A minibinder against an alphaproteobacterial metal binding domain-containing protein

A methionine, exposed on a helix and neighbored by arginines, marked the site on the target, a metal binding domain-containing protein from Alphaproteobacteria. A second helix and a nearby loop completed the surface, which a 90-residue minibinder covered with a four-stranded sheet. All structures and outcomes described here were computed, and none was tested experimentally.

Target sequence: MLKALSKAAFDRDVGRIDVRSARMRGWTILEANYPILDVLFDHAAAAPLRLRFRCDDWDEVPPSIELLNREGHHLTTAPPNVGNVFHPGGHPSTGRPFVCMRGAREFHTHPSHTTELWDNYRGQSGMDLGGIVFQLWQAWKRSVG

Starting binder: MVFEAKSVEEAIKIVKKYMKKKYKKLVKKFPEKLKGAKAVLKIYGVSLPGFGYVHGNMYWEGTEEGVVFDYNLETKELDVFSTLEEILEE

Backbone model:
């Protein structure tokens, strides 16, 4: 995919994120410069969750999503796994906990999901970058209260 | 708030009615902050395999006041976030 087309898709999706709503939900957008979208979820009763999206070739390719602590270090223990979104086992490529959800590169490239093609979801409502952040936040919020 | 909806479309209708009632209560409770300001409601539905959501916001133009809401069809929970301290789940 041409970098300029991928950047345009990224900028469009990031531009659709309502910053006021994000702040009220407890999100902090730490970086939003192609190809990186870096978002922190805060909650008073739980350790925060930081998600670093690597959006190279977006939206032809789903983002790679890193599970990080507040300081930006990779998590070695998965966030609470309600709904099977935050898989605690080592990913074949990284050996780390990973996002097991449609819209994550780690899901669609996992050997267990070879029939779950990204093209089946690409362009659907809720499968833009903001929608993927929202789904992950919903999954995490269900576990932390 | 918890309620049942059989579809995203039904959930949108229920959330819209709830937000209209919430608007009236907030304007009555906080007239000095909200009276005379136009409120704009934005509401969106998302239907994906295993995921059904209704979400959006209601902002009073020219103020710092607003409400954000999220409804999950699976949990049947409506979460409401507000800049106004008096918003309680009903």
């Amino acid at each position: 995919m041409l970098k300029a087309l991928s950047k345009a898709a990224f900028d469009r999706d990031v531009g659709r994120i309502d910053v006021r709503s994000a702040r009220m939900r407890g999100w902090t957008i730490l970086e939003a410069n192609y190809p990186i979208l870096d978002v922190l979820f805060d909650h008073a009763a739980a350790a925060p969750l930081r998600l670093r999206f690597r959006c190279d070739d977006w939206d032809e390719v789903p983002p790679s999503i890193e599970l990080l602590n507040r300081e930006g270090h990779h998590l070695t223990t998965a966030p609470p796994n309600v709904g099977n979104v935050f898989h605690p086992g080592g990913h074949p490529s990284t050996g780390r906990p990973f996002v097991c959800m449609r819209g994550a590169r780690e899901f669609h490239t996992h050997p267990s999901h070879t029939t779950e093609l990204w093209d089946n979801y690409r362009g659907q409502s809720g499968m833009d970058l903001g929608g993927i952040v929202f789904q992950l936040w919903q999954a995490w919020k269900r576990s932390v209260g | 708030m918890v309620f049942e909806a059989k579809s995203v479309e039904e959930a949108i209708k229920i959330v819209k009615k709830y937000m209209k009632k919430k608007y009236k209560k907030l304007v009555k409770k906080f007239p000095e902050k909200l009276k005379g300001a136009k409120a704009v409601l934005k509401i969106y539905g998302v239907s994906l395999p295993g995921f059904g959501y209704v979400h959006g916001n209601m902002y009073w133009e020219g103020t710092e006041e607003g409400v954000v809401f999220d409804y999950n069809l699976e949990t049947k929970e409506l979460d409401v976030f507000s800049t106004l301290e008096e918003i309680l789940e009903e």

Each trial altered the parent, meaning the best design up to that point, and was compared with it. All changes were in the binder.

Trial 1 made the change T83A, at a loop threonine that rested against the target's Met24. Predicted binding was weaker. Alanine only grazed the methionine, probably being too short to cover it.

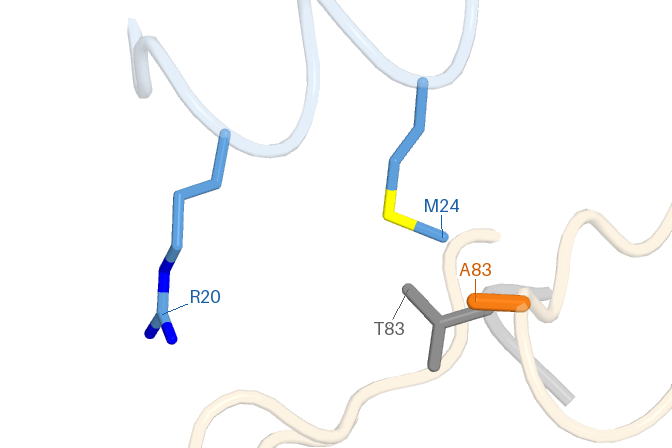
T83A near target Arg20 and Met24, with the old side chain gray, the new one orange and target residues blue. Throughout, dashed lines are the polar contacts of just the one model drawn; the text follows the consensus of the predictions, so the two can differ.

Trial 2 combined L48Y/Y53F/D79Y. Leu48 had lain against target Met127, Tyr53 against Phe134 and Gln138, and Asp79 just within reach of Lys141. Predicted affinity fell sharply. No reliable complex emerged, so the responsible change could not be identified.

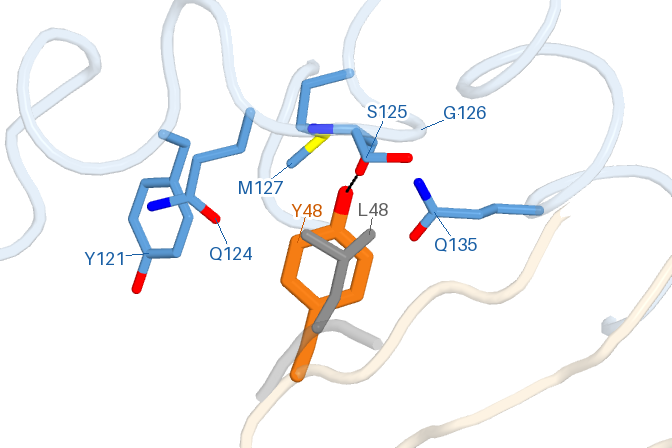
L48Y beside the target loop from Gln124 to Met127.

Trial 3 introduced Y59F on the second strand, where tyrosine contacted the target's Arg20 and hydrogen-bonded to Ser21. The modelled interaction got stronger, and this variant became the parent. Phenylalanine gave up the hydrogen bonds but lay against both Arg20 and Met24, suggesting that nonpolar contact was worth more here than a hydroxyl.

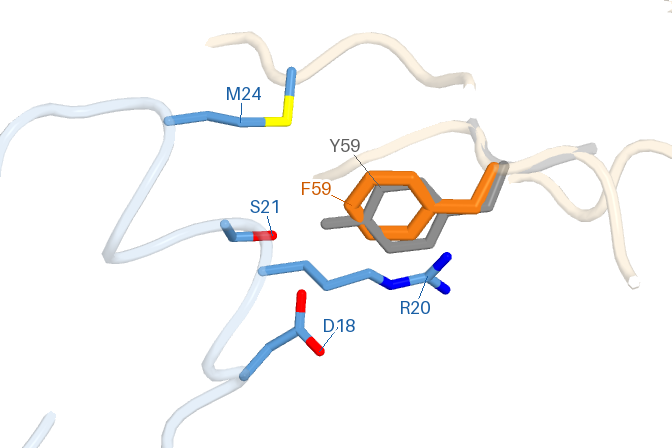
Y59F with target Asp18, Arg20, Ser21 and Met24.

Trial 4 tested E64D at a loop glutamate with no steady target contact in this parent. Predicted binding was essentially unchanged, and the parent stayed. Aspartate kept the charge and merely brushed target Arg20.

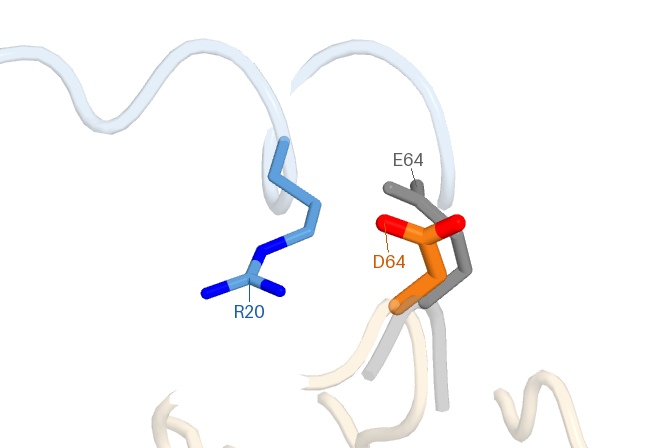
E64D near target Arg20.

In trial 5, N57L replaced a second-strand asparagine that hydrogen-bonded to target Ser21. The change was computed to be strongly unfavorable. Leucine sat against the target's Asp18, and the likely cost was a lost hydrogen bond together with a nonpolar group crowding a carboxylate.

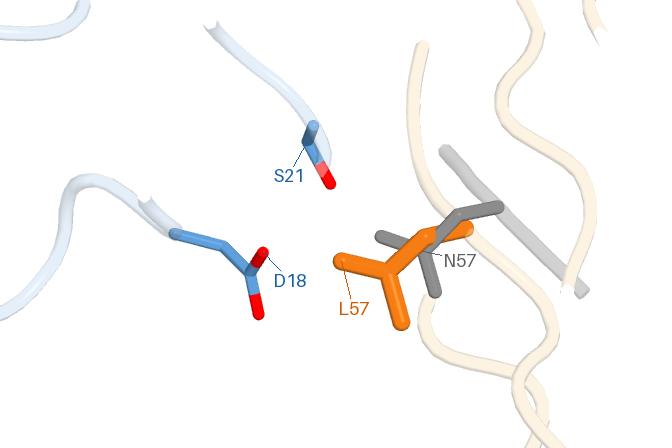
N57L with target Asp18 and Ser21.

Trial 6 made E74D, shortening a loop residue that formed a salt bridge with target Arg142. Predicted affinity held level, and the change was not kept. Aspartate formed the same bridge, so either length seemed adequate.

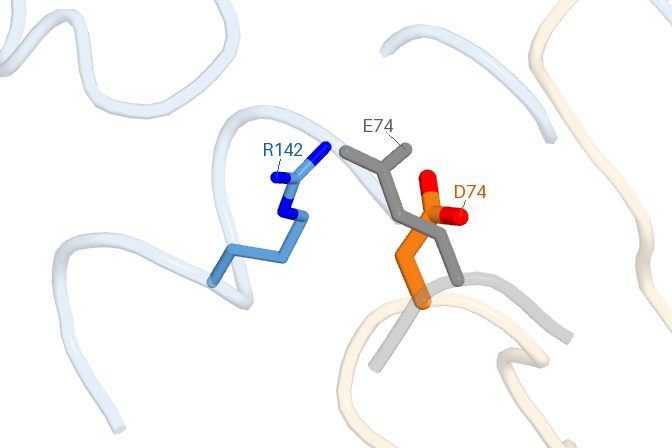
E74D opposite target Arg142.

Trial 7 joined F3L/G45A/F81Y. Phe3 had no steady target contact, Gly45 skimmed target Ser125, and Phe81, on the fourth strand, met Met24, Arg25 and Lys141. The variant was predicted to bind more tightly and became the parent. Leu3 and Ala45 added no contacts, while Tyr81 retained Met24 and Arg25, and the backbone of binder Glu64 and Glu65 now hydrogen-bonded to target Arg20. The binder may have settled better overall, but no single change could be credited.

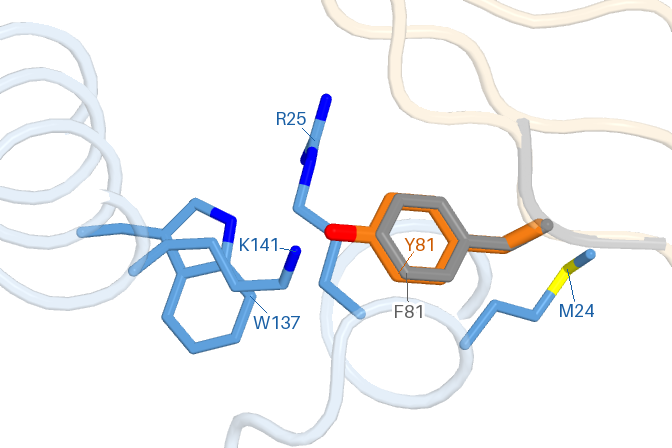
F81Y among target Met24, Arg25, Trp137 and Lys141.

Trial 8 applied E65D/V67Y/T83V. Glu65 had bonded to target Arg20 through its backbone, Val67 had grazed Met24, and Thr83 had rested on it. The modelled interaction got weaker. Asp65 and Tyr67 made no steady contact, and binder Glu64 traded its backbone bond for a salt bridge with target Arg23. Val83, like the earlier alanine, hardly reached Met24, which may have contributed.

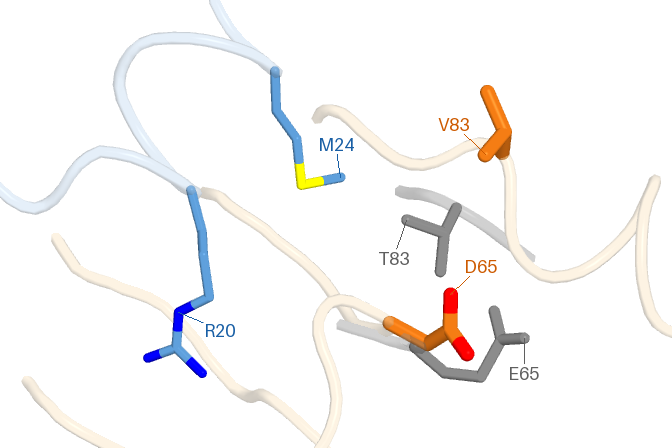
T83V and E65D with target Arg20 and Met24.

Trial 9 comprised V67F/N72Y/Y81L. Val67 had lightly touched target Met24, Asn72 had hydrogen-bonded to Gln138, and Tyr81 had covered Met24 and Arg25. Predicted binding was much weaker. Phe67 gained nothing, Tyr72 leaned on Arg142 instead of bonding to Gln138, and Leu81 kept only Met24. Hydrogen bonds to target Asp18 and Arg20 also vanished, so the damage was probably distributed.

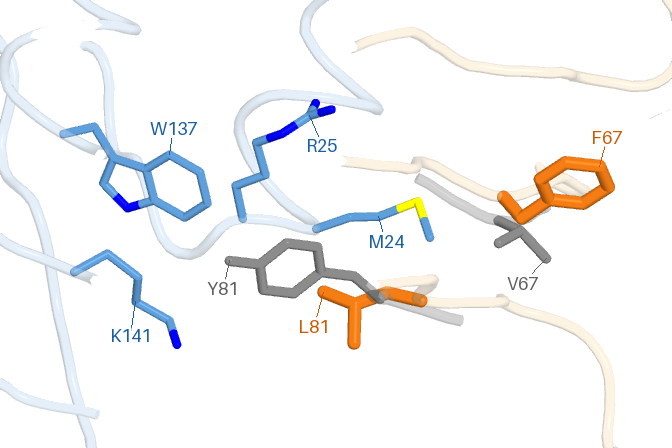
Y81L and V67F with target Met24, Arg25, Trp137 and Lys141.

Trial 10 made E64D/E65D/Y81K, altering both glutamates whose backbone held target Arg20 and the tyrosine over Met24 and Arg25. Predicted affinity fell. The bonds to Arg20 disappeared, and Lys81 scarcely touched Met24. Lysine plausibly suited this spot poorly, bringing positive charge near the target's Arg25 and Lys141, although its effect was not isolated.

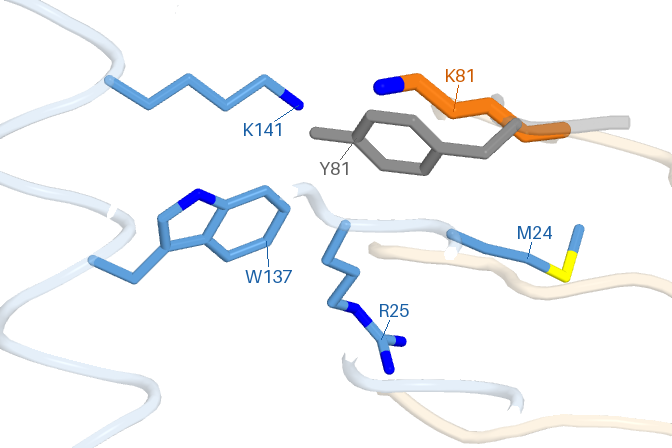
Y81K with target Met24, Arg25, Trp137 and Lys141.

In trial 11 the changes were F59L/D70P/E74A. Phe59 had lain on target Arg20 and Met24, Asp70 had touched Phe134 and paired with Arg25, and Glu74 had paired with Arg142. The set was computed to be highly unfavorable. The binder found no dependable placement, perhaps because two salt bridging groups were gone and proline disturbed the third strand.

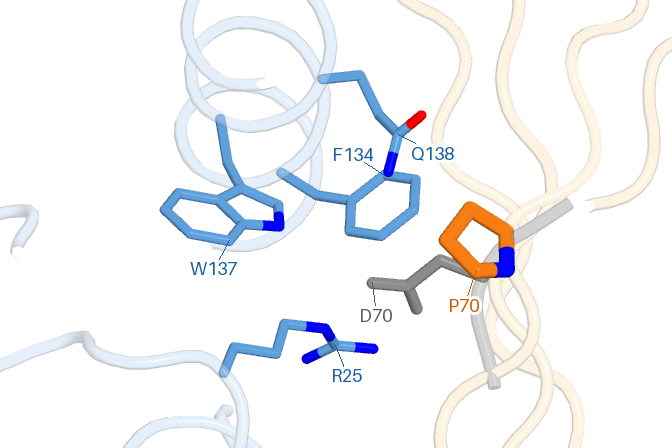
D70P, overlaid on the parent's pose, with target Arg25, Phe134, Trp137 and Gln138.

Trial 12 tried E64V/D70S/Y81H. Glu64 had made a backbone bond to target Arg20, while Asp70 and Tyr81 had both contacted Arg25, the former through a salt bridge. The modelled interaction got far weaker. The complex was too uncertain to interpret, though serine could not have replaced the aspartate's charge.

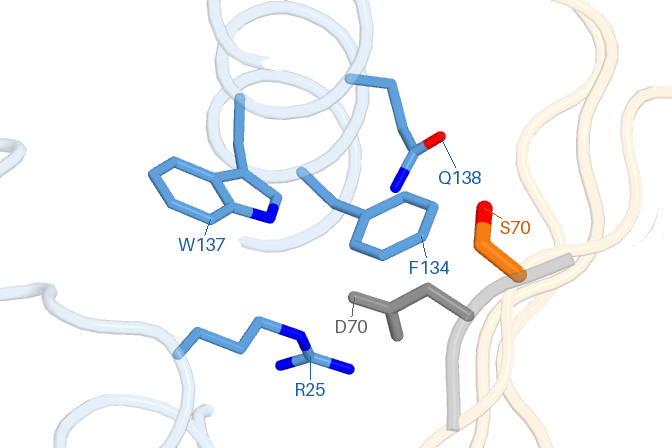
D70S, overlaid on the parent's pose, with target Arg25, Phe134, Trp137 and Gln138.

Trial 13 brought together A45E/H55E/Y81F. Ala45 had brushed target Ser125, His55 had rested on Phe134, and Tyr81 on Met24 and Arg25. The variant was predicted to bind much more weakly. This was despite a backbone bond from Glu45 to Ser125 and a salt bridge from Glu55 to Arg25. Phe81 hardly met Met24, and hydrogen bonds to target Asp18 and Arg20 were lost, so the new pairings may have displaced the sheet.

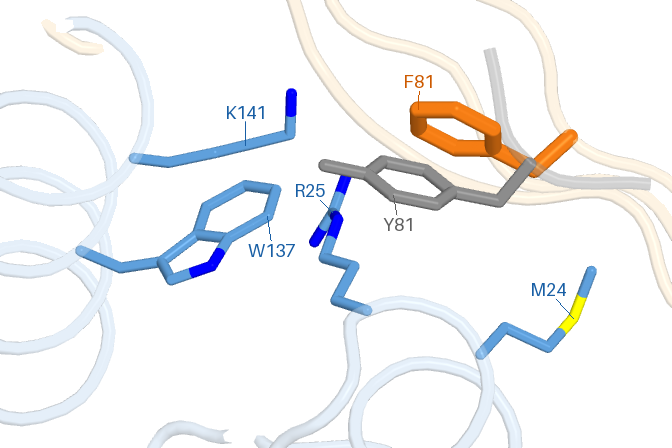
Y81F with target Met24, Arg25, Trp137 and Lys141.

Trial 14 introduced V46W/L48T/F59A. On the first strand, Val46 had contacted target Ser125 and Gly126, and Leu48 had contacted Met127; Phe59 had covered Arg20 and Met24. Predicted affinity fell steeply. Trp46 extended to Met127 and Gln135 and hydrogen-bonded to the Ser125 backbone, but Thr48 lost contact and Ala59 only skimmed Arg20. The larger ring apparently could not offset two diminished nonpolar contacts.

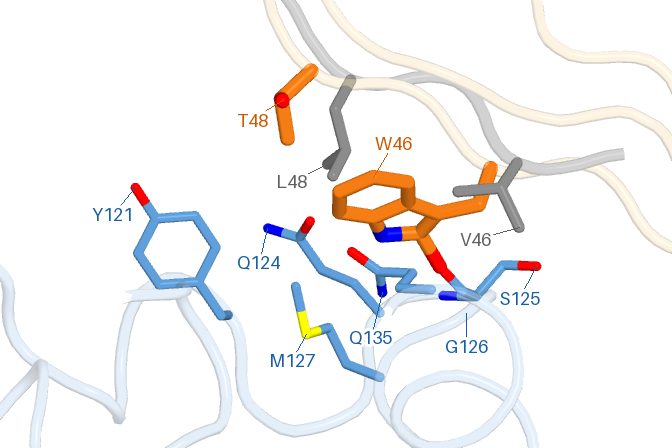
V46W and L48T with target Gln124 to Met127 and Gln135.

Trial 15 revisited E64D, now in a parent whose Glu64 backbone bonded to target Arg20. Predicted binding was about the same, and the parent remained. Both of the loop's backbone bonds to Arg20 disappeared, implying that they contributed little.

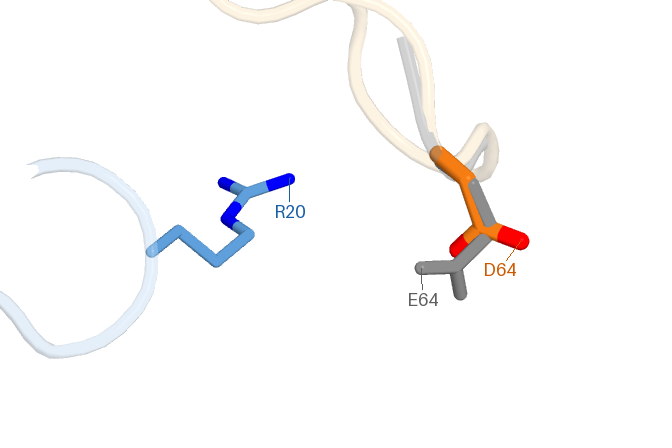
E64D beside target Arg20.

Trial 16 made V80L, at a fourth-strand valine without steady target contact. The change was computed to be neutral and was not adopted. Leucine also stayed clear of the target, although the neighboring binder Tyr81 gained contact with target Trp137.

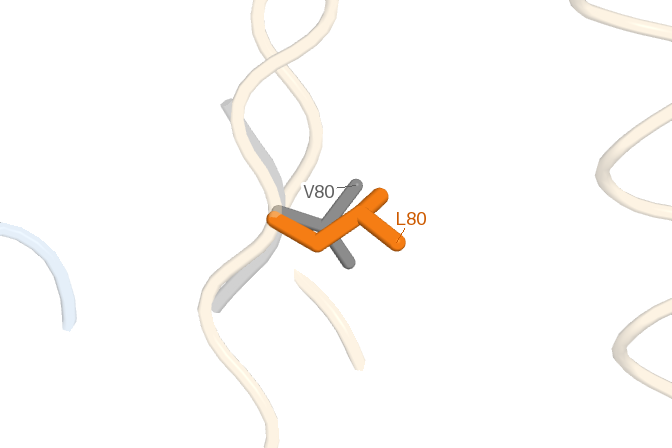
V80L, with no target residue close enough to draw.

Trial 17 placed K22L in the binder's first helix, away from the interface. Predicted affinity hardly moved, and the parent was retained. Leucine made no steady contact, and the backbone bond from binder Glu64 to target Arg20 again proved dispensable in the model.

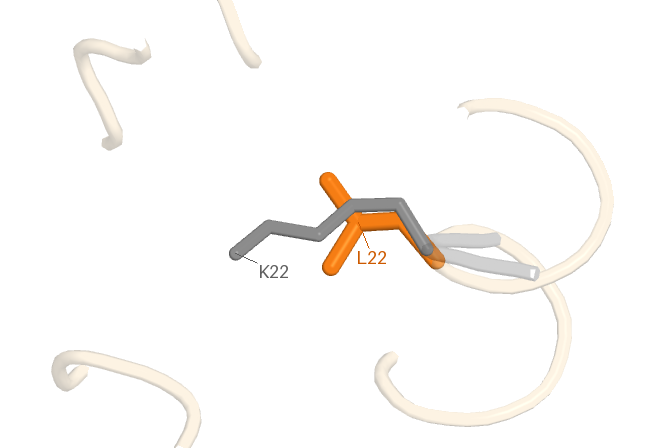
K22L, with no target residue near enough to show.

Trial 18 combined Y53N/H55N/D70E. All three original residues had touched target Phe134, with Tyr53 also meeting Gln138 and Asp70 pairing with Arg25. Predicted binding was far weaker. No credible arrangement was obtained even though the negative charge remained; losing two rings around Phe134 or lengthening the acid could have been responsible.

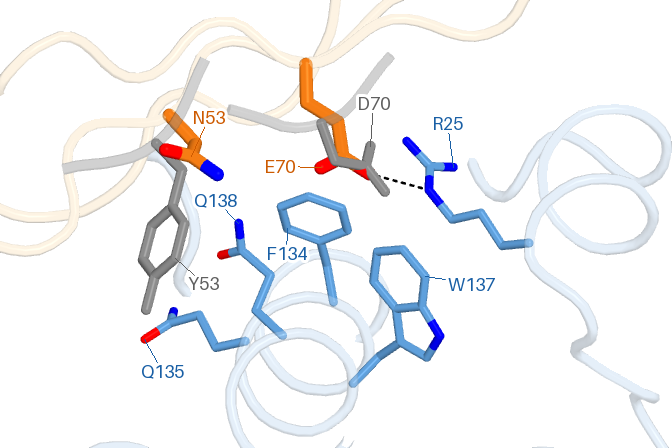
D70E and Y53N, overlaid on the parent's pose, with target Arg25, Phe134, Gln135, Trp137 and Gln138.

The best design overall was that of trial 7, carrying F3L/G45A/Y59F/F81Y. It had a confidently modelled interface and was predicted to bind more tightly than the starting binder.

Final binder: MVLEAKSVEEAIKIVKKYMKKKYKKLVKKFPEKLKGAKAVLKIYAVSLPGFGYVHGNMFWEGTEEGVVFDYNLETKELDVYSTLEEILEE

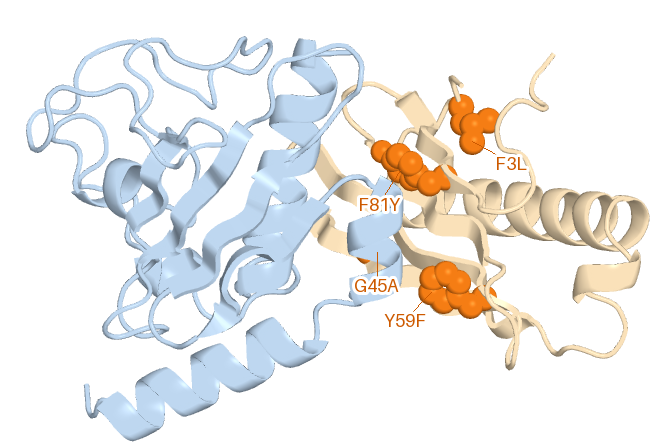
The final complex, with the target pale blue, the binder pale orange and side chains differing from the start as orange spheres.

The predictions favored a binder that surrounded the target's Met24 and met the nearby polar residues with polar partners. Single changes gave the clearest evidence: phenylalanine over tyrosine at binder position 59, threonine over alanine at 83, and asparagine over leucine at 57, facing target Asp18 and Ser21. Either acid served at 74, opposite target Arg142, whereas the changes tried at 22, 64 and 80 made little difference.

Combined changes suggested, less firmly, keeping Tyr81 over target Met24 and Arg25, Asp70 paired with Arg25, the rings of Tyr53 and His55 against Phe134, and Leu48 against Met127. The predictions argued against a nonpolar side chain beside target Asp18, against shrinking the binder residues around Met24 and Phe134, and against trading established contacts for extra salt bridges.